Designing a minibinder against proteasome assembly chaperone 3

A binder at this site has to cover hydrophobic side chains on the target's strands while accommodating the polar backbone of the loops beside them. Burying nonpolar surface is generally favorable, but burying a polar group without a partner has a cost. The target is proteasome assembly chaperone 3 from Hymenochaetaceae, possibly a single domain of it, and the binder has 91 residues. All structures and binding effects here are predictions from modelled interfaces, not measurements.

Target sequence: MSSQTHLSRSLNDVETKVAILSYADRVLVLVTQLGKIGHMIQASLPSTVPLLPPTPTDDGLPLIEPPPSVELISIFGSAPSAHLTTLHSLYASHIATLVWTMTAQSEETGKRRDVIVGLAFKNSQDVSAHDTGLSSGEQTTFKGVMSMIVAVLGGKDG

Starting binder: DDDEETENRIKKVLQFLLQANPKMKKKIKKIKKRVKKKGSDDDDNEEIVSEIFDVFSEYFDKKEVSKREIRKLARIALKLFADIFDDDDDD

Modelled complex:
Amino acid sequence: MSSQTHLSRSLNDVETKVAILSYADRVLVLVTQLGKIGHMIQASLPSTVPLLPPTPTDDGLPLIEPPPSVELISIFGSAPSAHLTTLHSLYASHIATLVWTMTAQSEETGKRRDVIVGLAFKNSQDVSAHDTGLSSGEQTTFKGVMSMIVAVLGGKDG
Amino acid sequence: DDDEETENRIKKVLQFLLQANPKMKKKIKKIKKRVKKKGSDDDDNEEIVSEIFDVFSEYFDKKEVSKREIRKLARIALKLFADIFDDDDDD
């Protein structure tokens, strides 16, 4: 197999699975720590909005700020708290931006493909995050998930 | 139309989820075979929806996807049964 469609890693001592299914007109990205199906979000961006190439960081992870015009639509499900709603939006927008930056647009339409992001995280309610920021554990998991997405899209074996 | 676009999005997601979950796909496929054998009416449809709901309930995180949403997904799966499975198996 010349490329992977899924990857599993332990992030913050929690087994985390990422699966990416790519089609001509859309991309599905599933991120789960529960082995279950959770909140499903569609991310869209007009093809006319430019994306800068990823900039390598000191740790080699690409840093790509999502454009402000990314549109998120909840297909089904919801995050269980306001904090997790914000976190799910961050995941969906950043994952979609990676997909758009690292993959070709649809050959049939020339359009930027919608990215459908499915998120099911193990209970993160142990975070007392009425604060505006991500906890250290949430940051570690977020960076880990982005690293896994990059690995799957690049076809690298882990 | 928003309703048609919404159903099309859900159809595509269900197709992907079944592809990613062979056990779930097999369970739903058994229900499809029973539907083919029976003619269906409104009462039979709700029983079938309940069977699909029970299967989906094993695979969806109920903290994030409510029972009402899972039942809506089950109704959409029944409505689009041929489209969801016919590409996959002609038995």

Initially, the binder's first helix lays V13, F16 and L17 across the strands. The end of its third helix and the following loop, positions 58 to 65, run along target residues K36 to H39 and reach S78, while its fourth helix meets target F76 and G77. Each candidate is made from, and compared with, the best design so far, called the working design.

1. Replacing E with Y at position 69, in the fourth helix, is predicted to be severely damaging. The glutamate's hydrogen bond to the backbone of target G77 gives way to one with I75. The new ring lies against target F76, and binder V65 loses contact with that residue, suggesting that tyrosine's bulk disturbs its neighbor. The working design keeps E69.

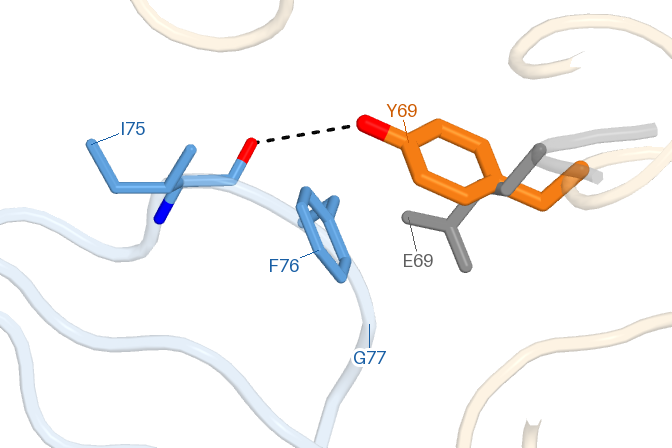
E to Y at position 69 beside target I75, F76 and G77, with the old side chain gray, the new one orange and the target's residues blue. In every panel, a dashed line is a polar contact in that particular model; only those that persist from model to model count as bonds in the text.

2. E to D at position 69 is predicted to be damaging and is discarded. Aspartate keeps the charge but loses the hydrogen bond, and only grazes target F76 and G77. Being one carbon shorter, it probably cannot reach far enough. A new contact between binder Q19 and target L21 does not compensate.

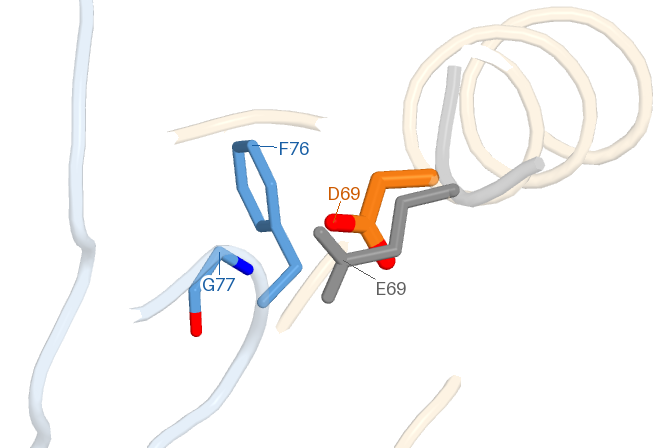
E to D at position 69, with target F76 and G77.

3. For E to N at position 69, the predicted effect is damaging, so E69 stays. Asparagine trades the G77 bond for contact with target F76, and a small polar amide may be a poor partner for that ring. Binder E64 also loses its hydrogen bond to the backbone of target H39, resting against H39 and S78 instead.

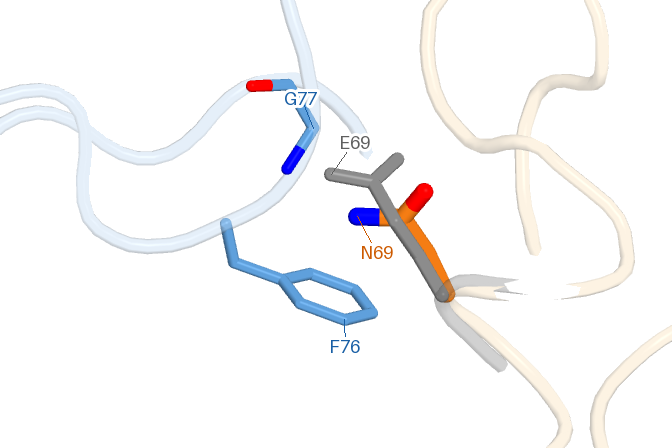
E to N at position 69, with target F76 and G77.

4. This candidate combines K to E at position 63, E to M at 64, V to L at 65 and L to E at 73, and is predicted to be severely damaging. The first three lie in the loop, where E64 bonds to the target backbone and V65 covers target G38 and F76. The fourth puts a charge in place of a leucine that touches F76, which is plausibly costly. However, the binder cannot be placed reliably, and no single replacement can be blamed. None is kept.

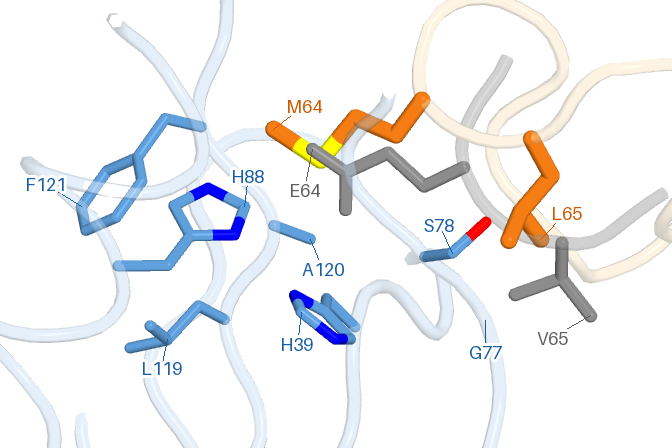
E to M at position 64 and V to L at 65, with target residues including H39, S78 and H88.

5. L to G at position 17, in the first helix, is predicted to be damaging. Leucine sits against target L30 and I37, whereas glycine only brushes I37. Removing the side chain probably leaves this hydrophobic patch uncovered, and glycine also tends to destabilize helices. L17 is retained.

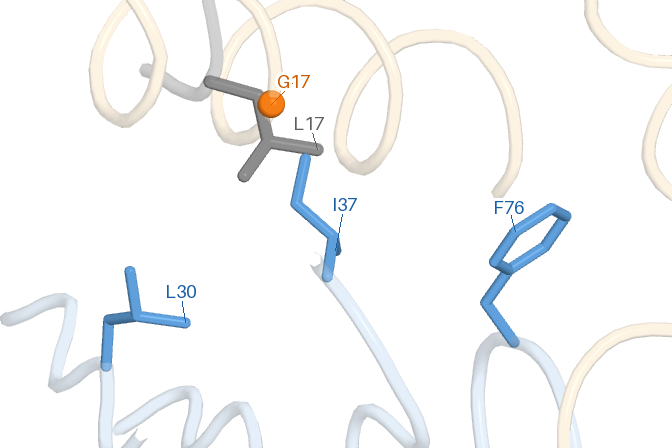
L to G at position 17, with target L30, I37 and F76.

6. Together, L to S at position 17, F to M at 60, E to A at 64 and E to Y at 69 are predicted to be severely damaging. No dependable binding arrangement emerges. The set removes side chains that cover target L30, I37, F76 and P80, and includes the tyrosine that fares badly alone. The separate costs are unknown, and the working design stands.

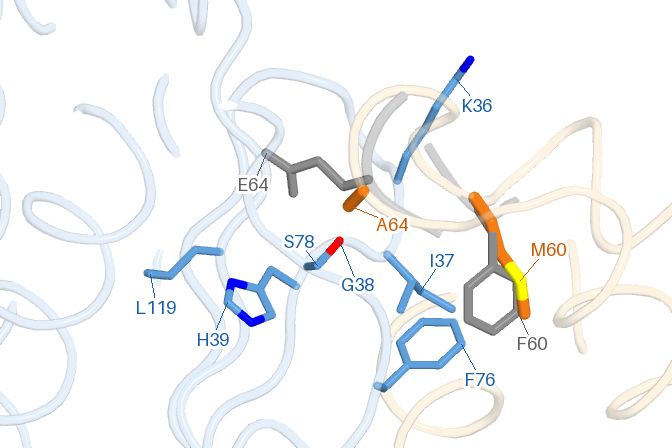
E to A at position 64 and F to M at 60, with target residues including I37, H39 and F76.

7. E to Y at position 64, in the loop, is predicted to be advantageous. The main-chain hydrogen bond with target S78 and the contact with P80 survive. Tyrosine gives up the bond to the H39 backbone, but lies against target G38, H39, H88 and A120 and bonds to the backbone of F121. A broad ring with a polar tip seems to suit this recess, filling it while finding a hydrogen-bond partner. Binder K63 also gains a bond to the F121 backbone, though D61 loses contact with target L34. This becomes the working design.

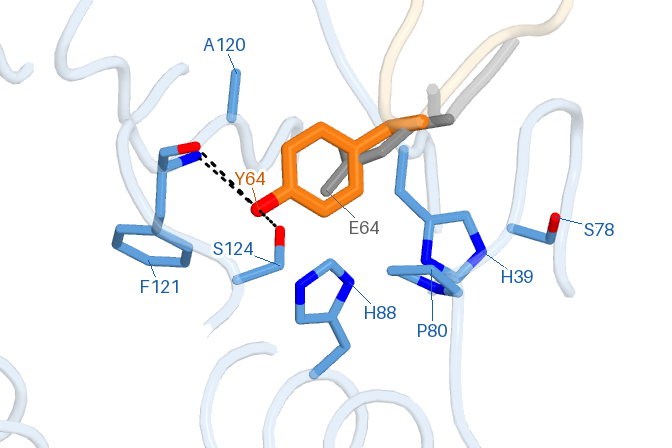
E to Y at position 64, with target residues including H39, P80, H88 and F121.

8. A severely damaging effect is predicted for M to F at position 24, F to L at 60, D to N at 61 and Y to N at 64 in combination. In the working design, M24 in the second helix and F60 in the loop both touch target I37, and D61 pairs with its backbone. The variant's position on the target is uncertain. Losing the rings at 60 and 64 may matter, but neither loss is isolated. The set is dropped.

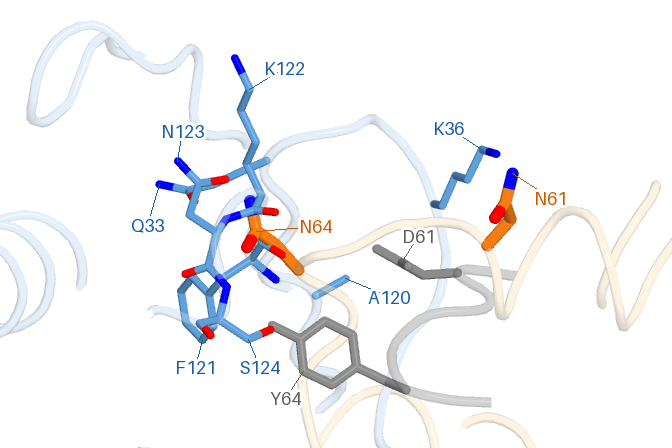
Y to N at position 64 and D to N at 61, with the variant laid onto the earlier design's pose near target K36, F121 and N123.

9. E to K at position 69 is predicted to be damaging. Lysine leans on target F76 without the G77 bond, and binder V13 loses contact with target F76 and I116. A positive charge may sit poorly here, although the contacts do not establish why the first helix is affected. E69 remains.

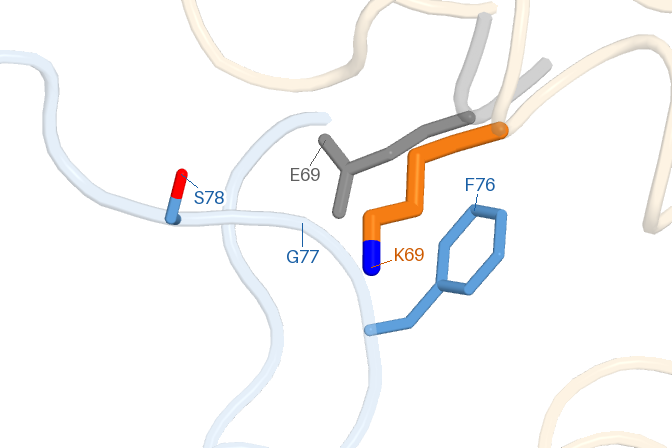
E to K at position 69, with target F76, G77 and S78.

10. Combining F to Y at position 16, F to I at 60, Y to F at 64 and V to F at 65 is predicted to be severely damaging. Y16 loses target Y23 while gaining L28 and M40, and I60 no longer reaches I37. F64, lacking a hydroxyl, loses the F121 bond, and F65 spreads onto target G77, to which binder E69 no longer bonds. Binder V13 and L17 also shed contacts. The changes may collectively spoil the fit, and none is carried forward.

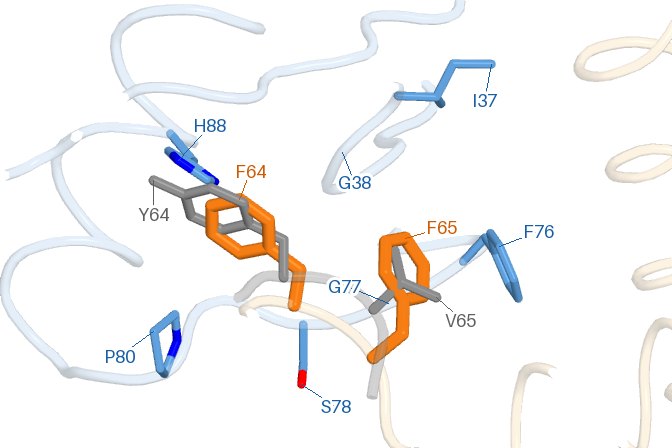
Y to F at position 64 and V to F at 65, with target residues including G38, F76, G77 and H88.

11. F to M at position 16, in the first helix, is predicted to be advantageous. Methionine preserves the contacts with target Y23, R26 and I116 and adds L28, which phenylalanine does not reach in the working design. A flexible nonpolar chain probably follows this surface better than a rigid ring. M16 is adopted.

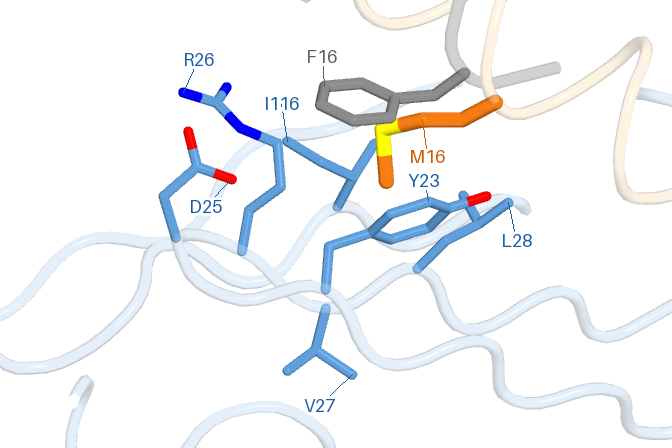
F to M at position 16, with target residues including Y23, R26, L28 and I116.

12. E to L at position 69 is predicted to be tolerated, leaving the working design unchanged. Leucine loses the G77 bond and rests against target F76. The bond therefore appears dispensable if a moderately sized hydrophobic side chain takes its place, although the earlier replacements here were made in different backgrounds.

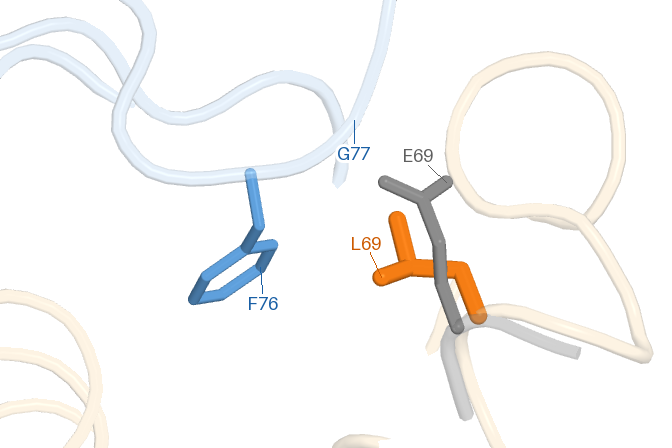
E to L at position 69, with target F76 and G77.

13. With I to V at position 10, in the first helix, the prediction is a tolerated change. Both residues only skim target I75 and F76, so the missing methyl group probably covers little. I10 stays.

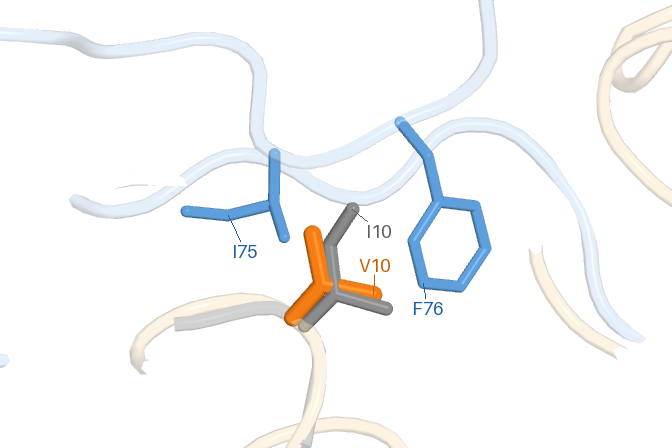
I to V at position 10, with target I75 and F76.

14. V to T at position 13, Q to D at 19, D to S at 42 and D to N at 90 are jointly predicted to be advantageous. In the first helix, T13 keeps valine's contacts with target M40, I75 and F76, consistent with its similar shape, and D19 keeps the hydrogen bond to target Y23. Positions 42 and 90, in the third helix and the tail, have no lasting contact with the target. Binder R9 gains contact with target I73, but the source of the benefit is unclear. All four enter the working design.

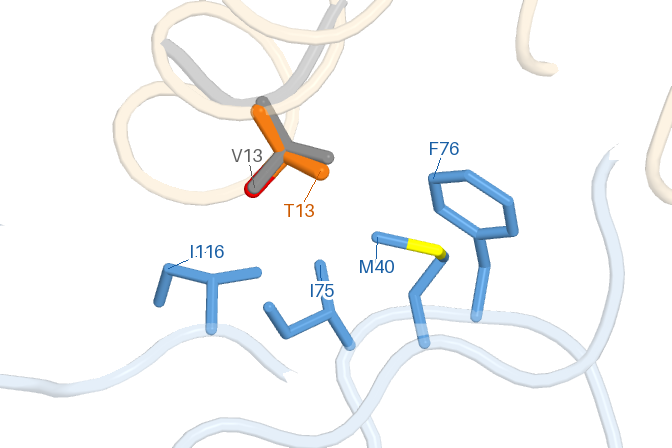
V to T at position 13, with target M40, I75, F76 and I116.

15. A to I at position 82, in the fourth helix, is predicted to be tolerated. Neither residue engages the target consistently, so the added bulk presumably has nothing there to cover. A82 is kept.

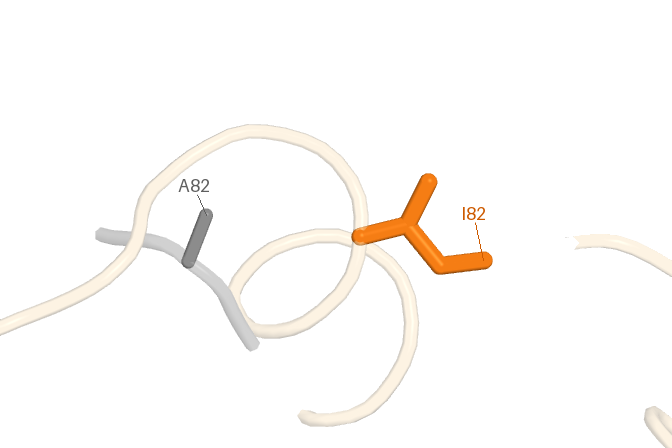
A to I at position 82, with the old binder laid onto the new pose and no target residue close enough to draw.

16. Y to H at position 59, at the end of the third helix, is predicted to be tolerated but is not adopted. The hydrogen bond with target I37 joins two main chains and persists, which probably explains the indifference to the side chain. Binder K63 loses its bond to the backbone of target K122 without evident cost.

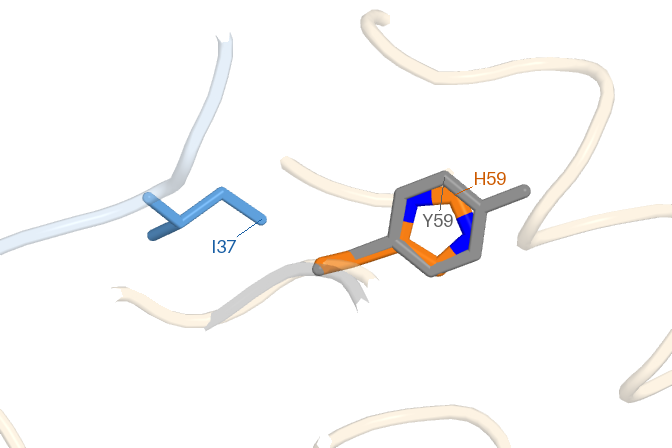
Y to H at position 59, with target I37.

17. The combination of I to Y at position 10, Y to A at 59, K to A at 63 and Y to R at 64 is predicted to be damaging. Y10 gains a backbone bond and closer contact with target I75, and A59 still pairs with I37. However, A63 loses lysine's bonds to the backbone of target F121 and K122. R64 keeps the S78 and F121 bonds but leaves H39, P80, H88 and A120. These losses in the loop may outweigh the gain, though their shares cannot be separated. The working design stands.

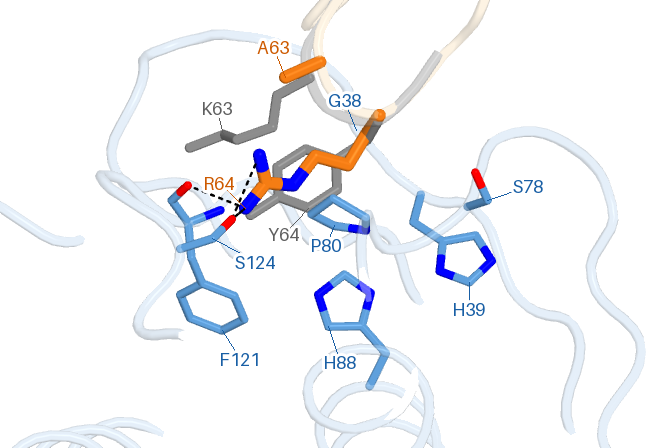
Y to R at position 64 and K to A at 63, with target residues including H39, P80, H88 and F121.

18. K to R at position 12, in the first helix, is predicted to be tolerated. Either residue places a positive charge against target R26, so any repulsion presumably remains. Binder K63 again loses its bond to target K122. K12 is retained.

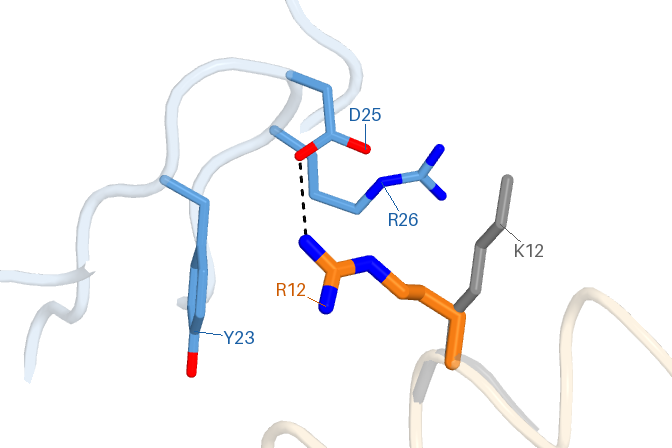
K to R at position 12, with target Y23, D25 and R26.

The best design is candidate 14, which differs from the start by T13, M16, D19, S42, Y64 and N90. It is predicted to bind far better than the starting binder, and its interface is modelled with confidence.

Final binder: DDDEETENRIKKTLQMLLDANPKMKKKIKKIKKRVKKKGSDSDDNEEIVSEIFDVFSEYFDKKYVSKREIRKLARIALKLFADIFDDDDND

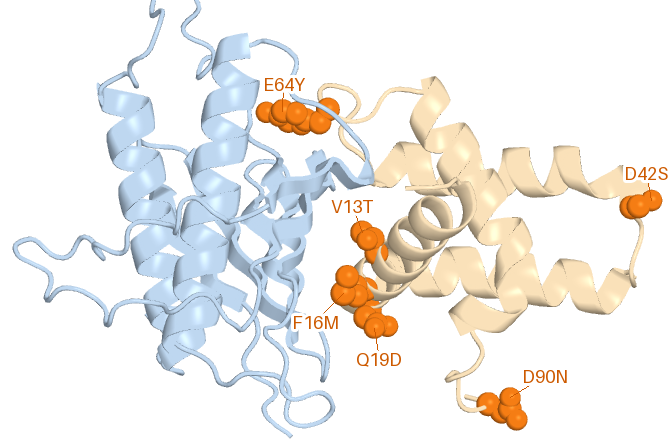
The final complex, with the target pale blue, the binder pale orange and side chains that differ from the start as orange spheres.

The predictions favor a binder that covers the strands with its first helix and follows the target's loops with its own. In the helix, they favor flexible, nonpolar methionine at 16 against target Y23, R26, L28 and I116, and leucine over glycine at 17 against L30 and I37. Position 13 accommodates a small branched residue, while 19 offers a hydrogen bond to target Y23.

In the loop, the favored residue at 64 is tyrosine, with its ring among target H39, P80 and H88 and its tip able to reach the F121 backbone. The main chain at 59 and 61 pairs with target I37. Binder F60, V65 and L73 cover target F76, and K63 bonds to the target backbone, though none of these four is varied alone. Position 69 suits glutamate reaching target G77 or leucine against F76, and the predictions disfavor aspartate, asparagine, lysine and especially tyrosine there. They also caution against replacing several residues from 60 to 65 at once, since every such candidate is predicted to be damaging.